Redesigning a helical minibinder against a bacterial hemerythrin-family protein

Target, a bacterial hemerythrin-family protein: MTLIKWGEELSTGVGFVDSEHKMLVNMINELNDAMLEQHGKDVVGRIITRMAAYAKTHFAHEEKEMLACSFSGYKAHKKEHDDFIDKVADLKQELDEGRIMVTTDTMKFLKSWLTSHILVTDKLYVDSFVSHGVH

Starting binder, an 88-residue minibinder: SNFFDSLVRDNSPEARLLGLLAELIFMMSARPRLENHLAEQRRRAARGGAAGTPAARRRADRRFQRQLRRDKRRAARRFKRRYRRFRQ

The site lies mostly on the target's helices. A greasy strip (F16, V17, L24, M51, F84, L91, L110, W113) is edged with acids (E20, E62, E65, E94), and two loops border it, one at S70 to G73 and one at I100 to V102. The binder's helix 2 lies along the strip, while its helix 3 reaches the first loop and the surface around F109. The structures and the verdicts here are all computed; nothing has been measured in a lab.

Each variant is built on the best design so far, which at first is the starting binder.

Q: Classify the effect of S29→E, N36→E and D61→R, made together, on predicted interface affinity: enhancing, neutral, or detrimental? On helix 2, S29 hydrogen-bonds to the target's H21 and H117, its backbone bonds to Y125, and N36 packs against F129. On helix 3, D61 packs against F71 and hydrogen-bonds to the backbone of S72.

A: Detrimental, by a large margin. The model finds no placement it trusts, so new contacts can't be read. One plausible factor is that S29 gives up its hydroxyl and D61 its carboxylate, the groups behind those side-chain bonds. The starting binder stays the best.

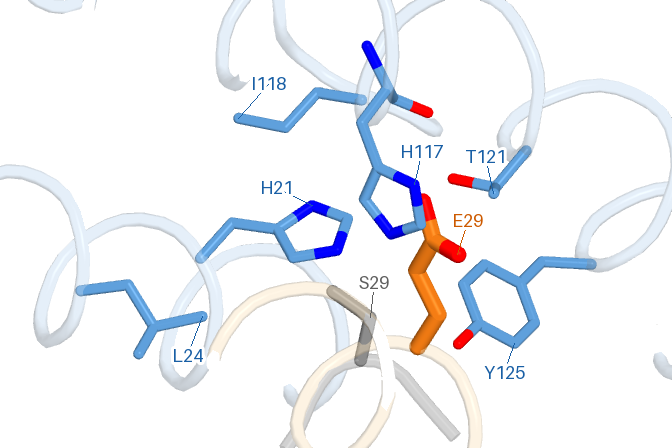
S29→E laid onto the earlier design's pose, near the target's H21, H117 and Y125, with the old side chain gray, the new one orange and target residues blue. The close-ups each come from a single predicted structure, whose polar contacts are dashed; the discussion ignores those that don't recur across predictions.

Q: Is predicted binding gained or reduced with I25→A plus R82→A? I25, on helix 2, packs against the target's L24, W113 and L114. R82, on helix 3, packs against F109 and W113 and hydrogen-bonds to S116.

A: Reduced, and heavily. The predicted complex no longer settles into a dependable arrangement. Alanine is much smaller than either residue, so the pair probably strips away surface around W113. The starting binder is kept.

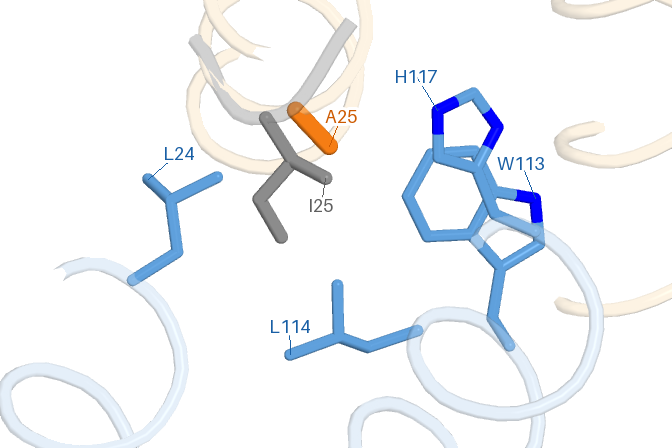
I25→A laid onto the earlier design's pose, near the target's L24, W113, L114 and H117.

Q: Suppose someone swapped in L21→F, P32→R and K72→L. Would that be an upgrade for predicted binding? On helix 2, L21 packs against the target's M51 and L110, and P32 against F16, V17 and F129. On helix 3, K72 forms a salt bridge with E80.

A: No, a steep predicted downgrade, again without a pose to rely on. P32→R puts a positive charge against a greasy patch, which may contribute, though the three substitutions can't be separated. Nothing is carried forward.

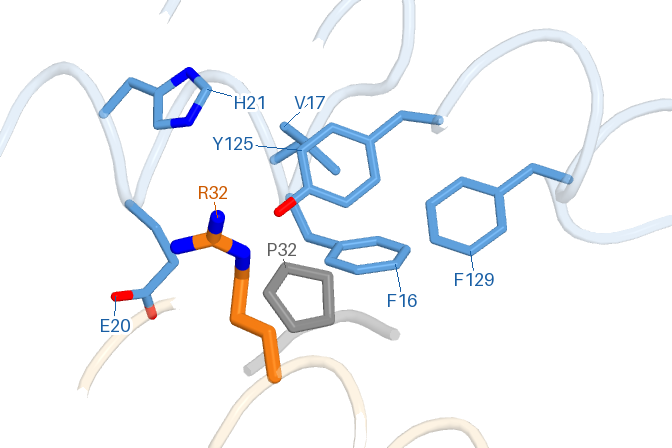
P32→R laid onto the earlier design's pose, near the target's F16, V17 and F129.

Q: Is the combination E14→R, F26→R and R42→Y tolerated without loss of predicted affinity? All three sit on helix 2. E14 packs against and hydrogen-bonds to the target's T106, F26 packs against H117, and R42 packs against C69 and forms a salt bridge with E65.

A: No, much of the predicted affinity is lost, and the model can't place the variant with confidence. Tyrosine is neutral, so R42→Y gives up the charge that faces E65, a likely part of the problem. The starting binder remains the best.

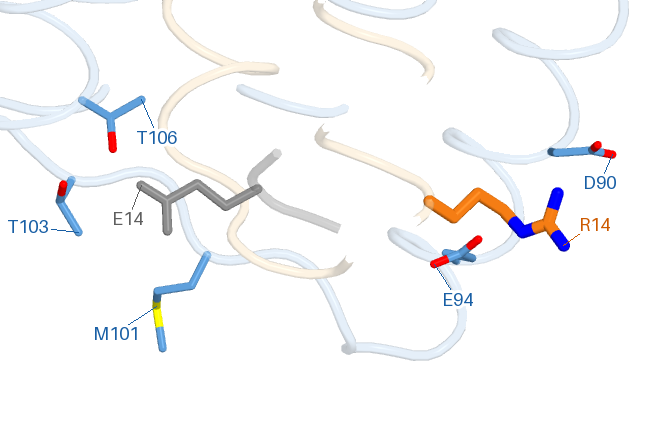
E14→R laid onto the earlier design's pose, near the target's E94, M101, T103 and T106.

Q: Which better describes the variant with E40→L, R62→Q and L68→V: a stronger predicted binder than the best design so far, or a weaker one? E40, on helix 2, only grazes the target's H132. On helix 3, L68 grazes H77 and R62 has no lasting contact.

A: Neither; the two are predicted to bind about equally. L40 and V68 make no lasting contact, and Q62 just brushes S72. Elsewhere M28 loses F59, and S29 loses its bonds to H117 and Y125. The edited positions probably sit too far out to matter much. With no gain, the starting binder is kept.

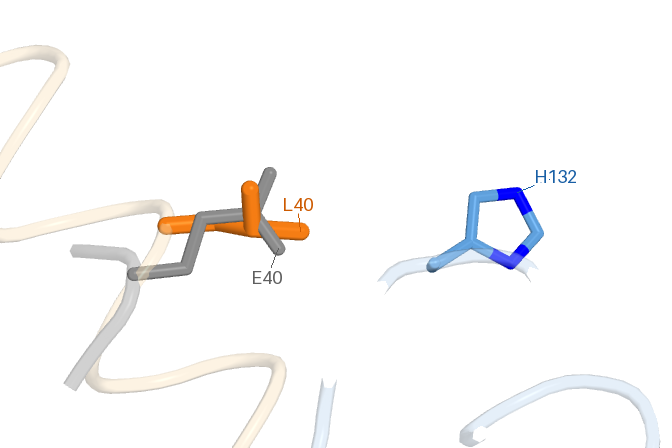
E40→L, near the target's H132.

Q: When you have a moment, I would like to know how the variant with L24→M, L34→A and F86→E compares with the best design so far in its predicted affinity. On helix 2, L24 packs against the target's M51, A55 and F84, and L34 against E62, M66 and F71. F86, near the end of helix 3, packs against D105 and F109.

A: It matches the reference closely. M24 keeps M51 and F84, A34 only brushes E62, and E86 still packs against F109. Elsewhere, L17 picks up T106 and M27 picks up E80 and H81, while E14 loses its bond to T106, L21 loses M51 and M28 loses F59. Gains and losses may simply cancel. The starting binder stays in place.

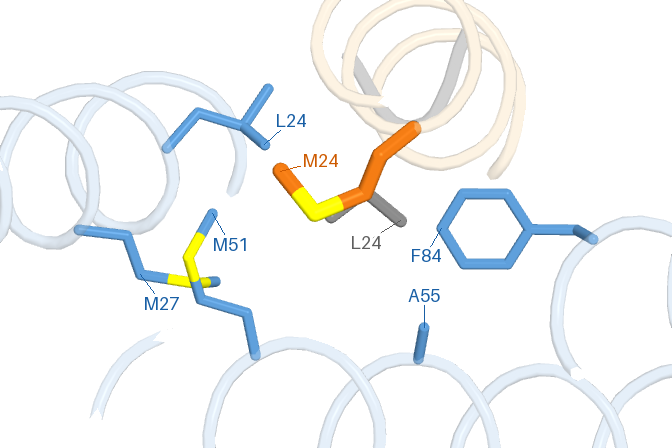
L24→M, near the target's M51, A55 and F84.

Q: Classify the effect of A30→V, E35→N and D61→Y on predicted interface affinity: enhancing, neutral, or detrimental? On helix 2, the backbone of A30 bonds to the target's Y125, and E35 sits close to E65, a like charge. D61 packs against F71 and bonds to the backbone of S72.

A: Detrimental, strongly so, with no trustworthy pose. Tyrosine lacks the carboxylate that D61 offers the loop, which may outweigh any relief from removing E35's charge. The starting binder is still the best.

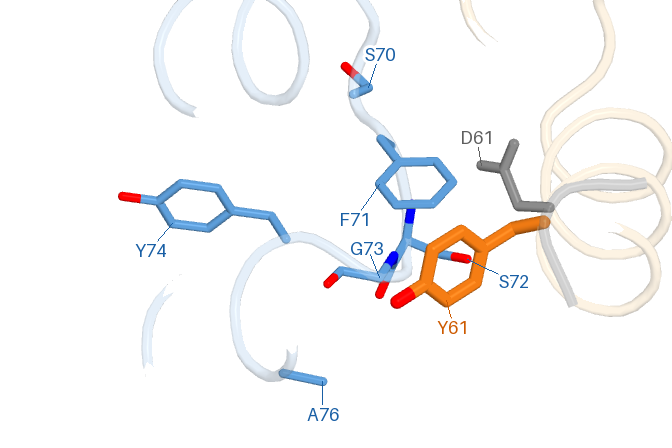
D61→Y laid onto the earlier design's pose, near the target's F71, S72 and G73.

Q: Is predicted binding gained or reduced with S29→A and R42→Y? S29 hydrogen-bonds to the target's H21 and H117, and its backbone bonds to Y125. R42 packs against C69 and pairs with E65.

A: Reduced, by a wide margin, and the predicted interface falls apart. The variant loses a hydroxyl at one site and a positive charge at the other. Either loss could be responsible. Neither substitution is kept.

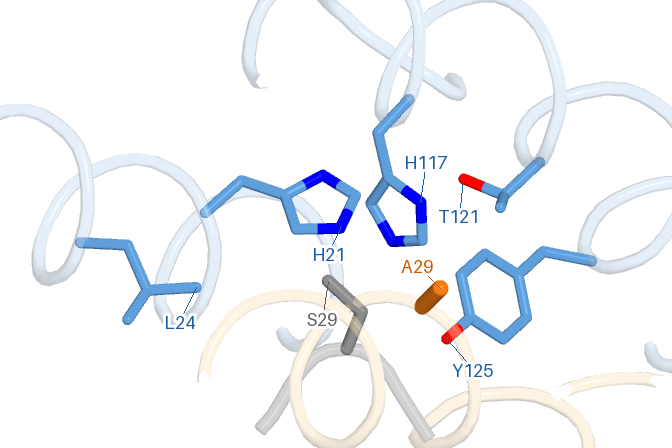
S29→A laid onto the earlier design's pose, near the target's H21, H117 and Y125.

Q: Suppose someone swapped in D61→Y, Q65→M and L68→Q. Would that be an upgrade for predicted binding? All are on helix 3. D61 packs against the target's F71 and bonds to the backbone of S72. Q65 packs against F71 and G73 and hydrogen-bonds to S72 and to the backbone of G73. L68 grazes H77.

A: No, a large predicted downgrade, and no reliable contacts to inspect. Losing D61's carboxylate beside the loop is a reasonable suspect, but the trio doesn't isolate it. The starting binder holds its place.

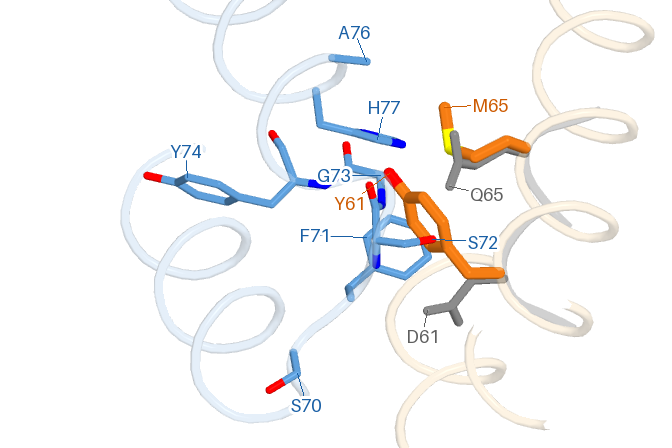
D61→Y and Q65→M laid onto the earlier design's pose, near the target's F71, S72, G73 and H77.

Q: Is the pair N2→S and M28→I tolerated without loss of predicted affinity? N2, in the loop at the binder's start, brushes the target's K87. M28, on helix 2, packs against L24, Y54, H58 and F59.

A: Yes, and predicted affinity even improves. S2 still brushes K87. I28 keeps L24, Y54 and H58, trades F59 for E20, and N36 loses F129. These contacts hardly explain the gain. Both substitutions are carried forward in a new best design.

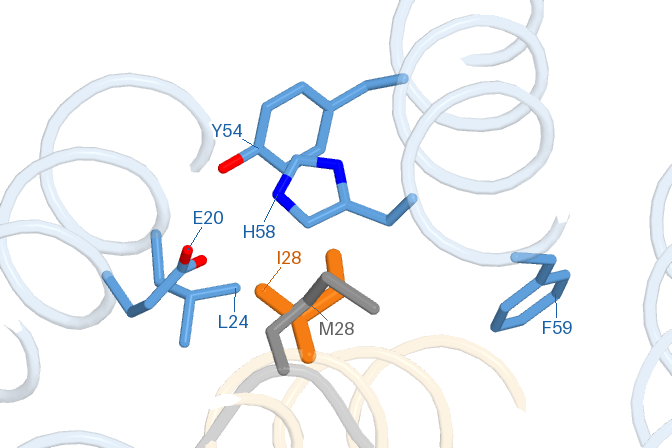
M28→I, near the target's E20, L24, Y54, H58 and F59.

Q: Which better describes the variant with S29→D and D61→M: a stronger predicted binder than the best design so far, or a weaker one? S29 now hydrogen-bonds to the target's H117, and its backbone to Y125. D61 packs against F71 and bonds to S72 through both that residue's side chain and its backbone.

A: A weaker one, by a lot, with no confident placement. Methionine is greasy and uncharged, so it probably can't replace D61's bonds to S72. The design with S2 and I28 remains the best.

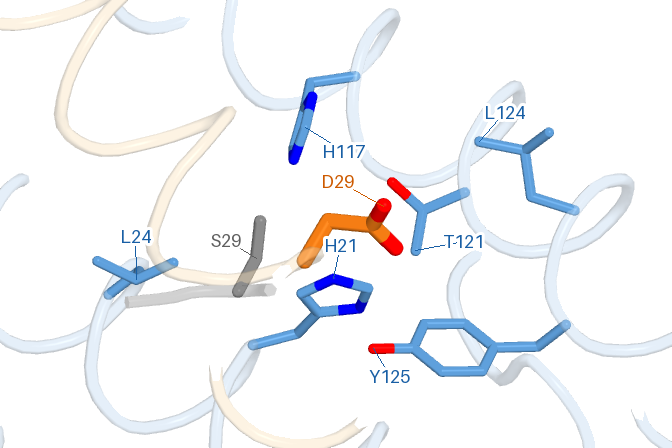
S29→D laid onto the earlier design's pose, near the target's H21, H117 and Y125.

Q: When you have a moment, I would like to know how the variant with A30→Q, E35→L and R82→E compares with the best design so far in its predicted affinity. On helix 2, A30 grazes the target's Y125 and E35 grazes H61. On helix 3, R82 packs against F109 and W113 and hydrogen-bonds to S112 and S116.

A: It outperforms the reference. L35 now packs against F16, H61 and E65, Q30 has no lasting contact, and E82 keeps only F109. E14 gains M101, R16 gains L91 and L17 gains I48, while I25 loses L24, and S29 and D61 lose their side-chain bonds to H117 and S72. Greasy L35 probably suits F16 better than a charged residue does, though the credit can't be divided. All three are carried forward.

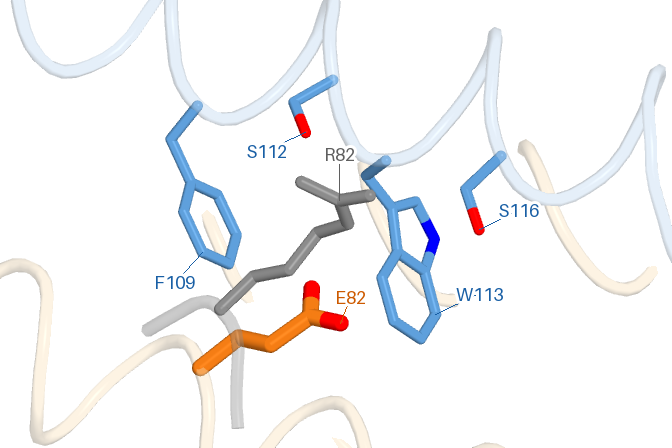
R82→E, near the target's F109, S112, W113 and S116.

Q: Classify the effect of L21→I, Q65→F and F86→L on predicted interface affinity: enhancing, neutral, or detrimental? L21 packs against the target's M51 and L110, Q65 against F71 and G73, and F86 against D105, T106 and F109.

A: Enhancing. F65 keeps F71 and G73 and adds A76 and H77. I21 keeps only L110, and L86 keeps D105 and T106. Elsewhere L17 reaches L31 and I100, and I25 regains L24. A large aromatic ring beside F71 is a plausible help, but the trio shares the credit. All three join the best design.

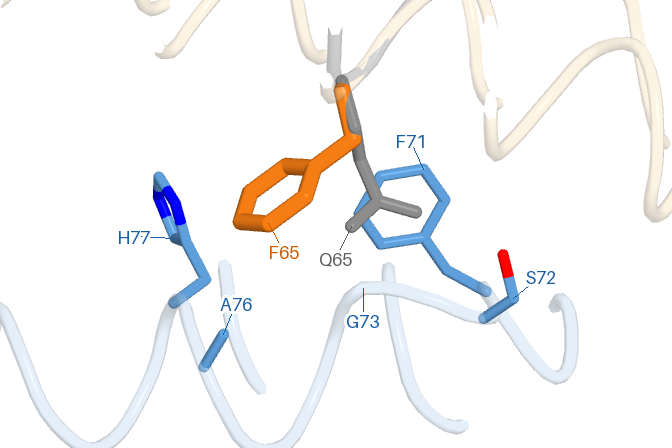
Q65→F, near the target's F71, G73, A76 and H77.

Q: Is predicted binding gained or reduced with R16→M, L20→Q and L34→F? All three are on helix 2. R16 packs against the target's L91 and forms a salt bridge with E94, L20 packs against F84, K87, V88 and L91, and L34 against E62 and M66.

A: Reduced, and sharply. M16 still touches L91 and E94 but has no salt bridge, and Q20 loses V88. F34 adds F71 and H77, while L18 loses F109 and F65 loses G73. A polar side chain at position 20, in a mostly greasy spot, may be part of the cost. The best design is unchanged.

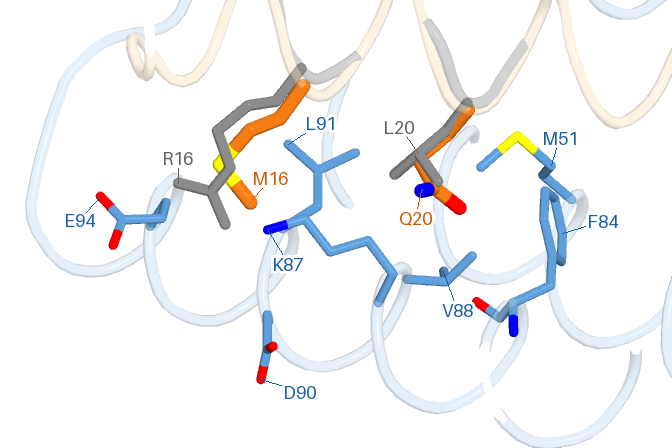
L20→Q and R16→M, near the target's F84, K87, V88, L91 and E94.

Q: Suppose someone swapped in R16→K and F26→L. Would that be an upgrade for predicted binding? R16 packs against the target's L91 and pairs with E94, and F26 only grazes H117.

A: No, a downgrade, plain but less severe than a collapse. K16 keeps the salt bridge but loses L91, and L26 packs against W113. I21 gains M51, E23 a salt bridge with K87, and I28 E20. L18 loses F109, I25 loses H117, and A22 loses its backbone bond to W113. With contacts moving both ways, the cause stays unclear. Neither substitution is kept.

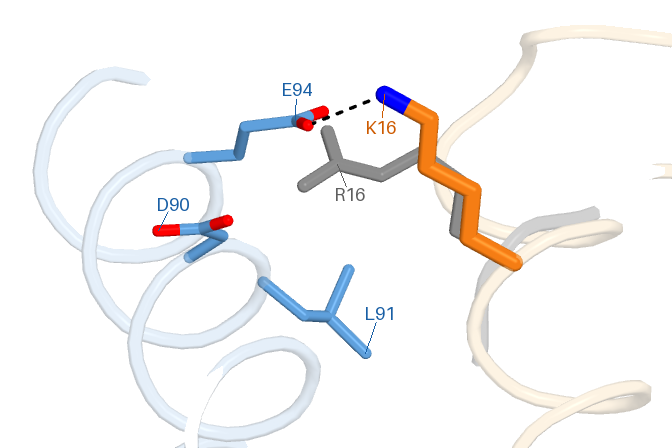
R16→K, near the target's D90, L91 and E94.

Q: Is the pair R31→Y and L86→G tolerated without loss of predicted affinity? R31, on helix 2, forms salt bridges with the target's E20 and E62, bonds to H61 and the backbone of H58, and packs against E20, H58 and E62. L86, on helix 3, packs against D105 and T106.

A: No, a great deal of predicted affinity is lost. Y31 still packs against H58 and E62, but G86 has no lasting contact. D61 gains a bond to S72 and Y83 gains F109, while L17 loses L31, I48 and I100. Neutral tyrosine can't pair with two acids, a likely contributor. The best design stands.

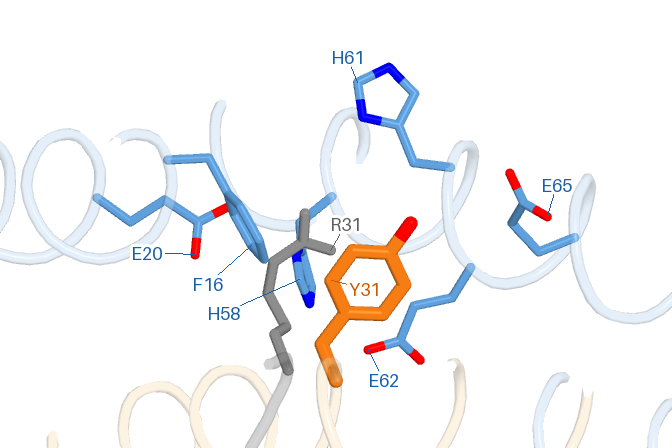
R31→Y, near the target's E20, H58, H61 and E62.

Q: Which better describes the variant with L20→D, I21→L and E40→Q: a stronger predicted binder than the best design so far, or a weaker one? L20 packs against the target's F84, K87, V88 and L91, I21 against L110, and E40 grazes H132.

A: A weaker one, by a large margin. D20 merely brushes F84, K87 and L91, while L21 and Q40 keep the old contacts. E23 gains a salt bridge with K87, F26 gains H117 and M27 gains E80, but E14 loses M101, R16 loses L91 and L17 loses L31. A charge in a greasy spot is the likeliest problem. None of the three is carried forward.

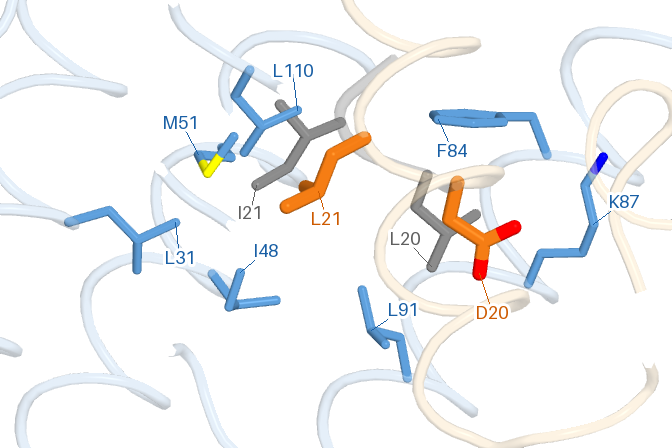
L20→D and I21→L, near the target's F84, K87, L91 and L110.

Q: When you have a moment, I would like to know how the variant with S29→A, L34→R and D61→N compares with the best design so far in its predicted affinity. S29 now packs against the target's H117, L34 against E62 and M66, and D61 against F71 while bonding to the backbone of S72.

A: It falls far short of the reference, and the model offers no pose to trust. Asparagine is close to aspartate in size but uncharged, so the lost charge may matter at position 61. The other two substitutions could be to blame as well. The best design is unchanged.

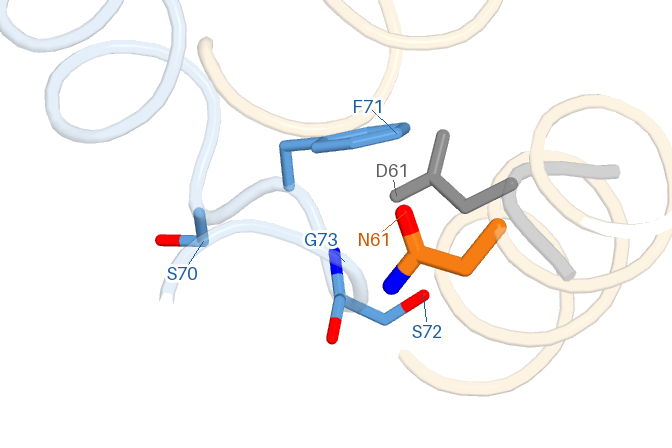
D61→N laid onto the earlier design's pose, near the target's F71, S72 and G73.

The best design overall is therefore the one carrying N2→S, L21→I, M28→I, A30→Q, E35→L, Q65→F, R82→E and F86→L. It is predicted to be far better than the starting binder, with a confident interface.

Final design: SSFFDSLVRDNSPEARLLGLIAELIFMISQRPRLLNHLAEQRRRAARGGAAGTPAARRRADRRFFRQLRRDKRRAARRFKREYRRLRQ

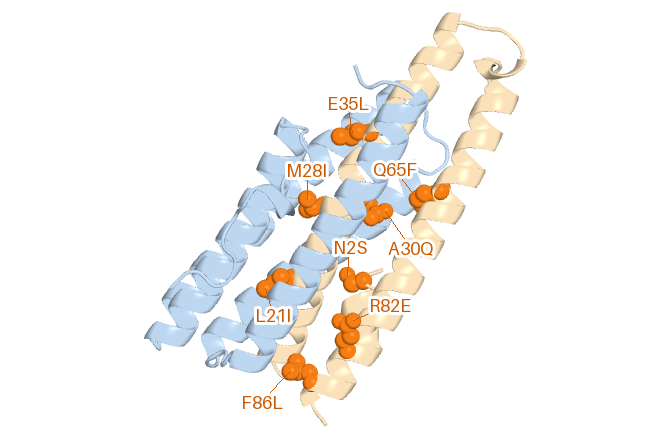
The whole final complex, with the target pale blue, the binder pale orange and the side chains that differ from the start as orange spheres.

What does this target want from a binder? The predictions favor a greasy face on helix 2: L17, L20, I21, L24, I25 and I28 against the target's L24, M51, F84, L91, L110 and W113. Position 20 deserves particular care, since both variants that make it polar or charged fall far behind. L35 extends this face to F16.

Around that face, positive charges should meet the target's acids: R16 with E94, R31 with E20 and E62, and R42 with E65. Variants that remove one of these charges all do much worse, and even the like-charged R16→K appears in a weaker design.

On helix 3, the predictions favor keeping D61 beside the S72 loop, with an aromatic residue at 65 against F71. Every variant that replaces D61 fails badly, as does every one that replaces the small S29 near H117, though always alongside other substitutions. Lightly touching positions such as 40 and 68 seem freer, at least for E40→L and L68→V.

What to avoid, then, is charge in the greasy strip, neutral residues opposite the acids, and changes at D61 or S29 without good reason. Because every variant combines substitutions, these are leanings to test one at a time, not settled rules.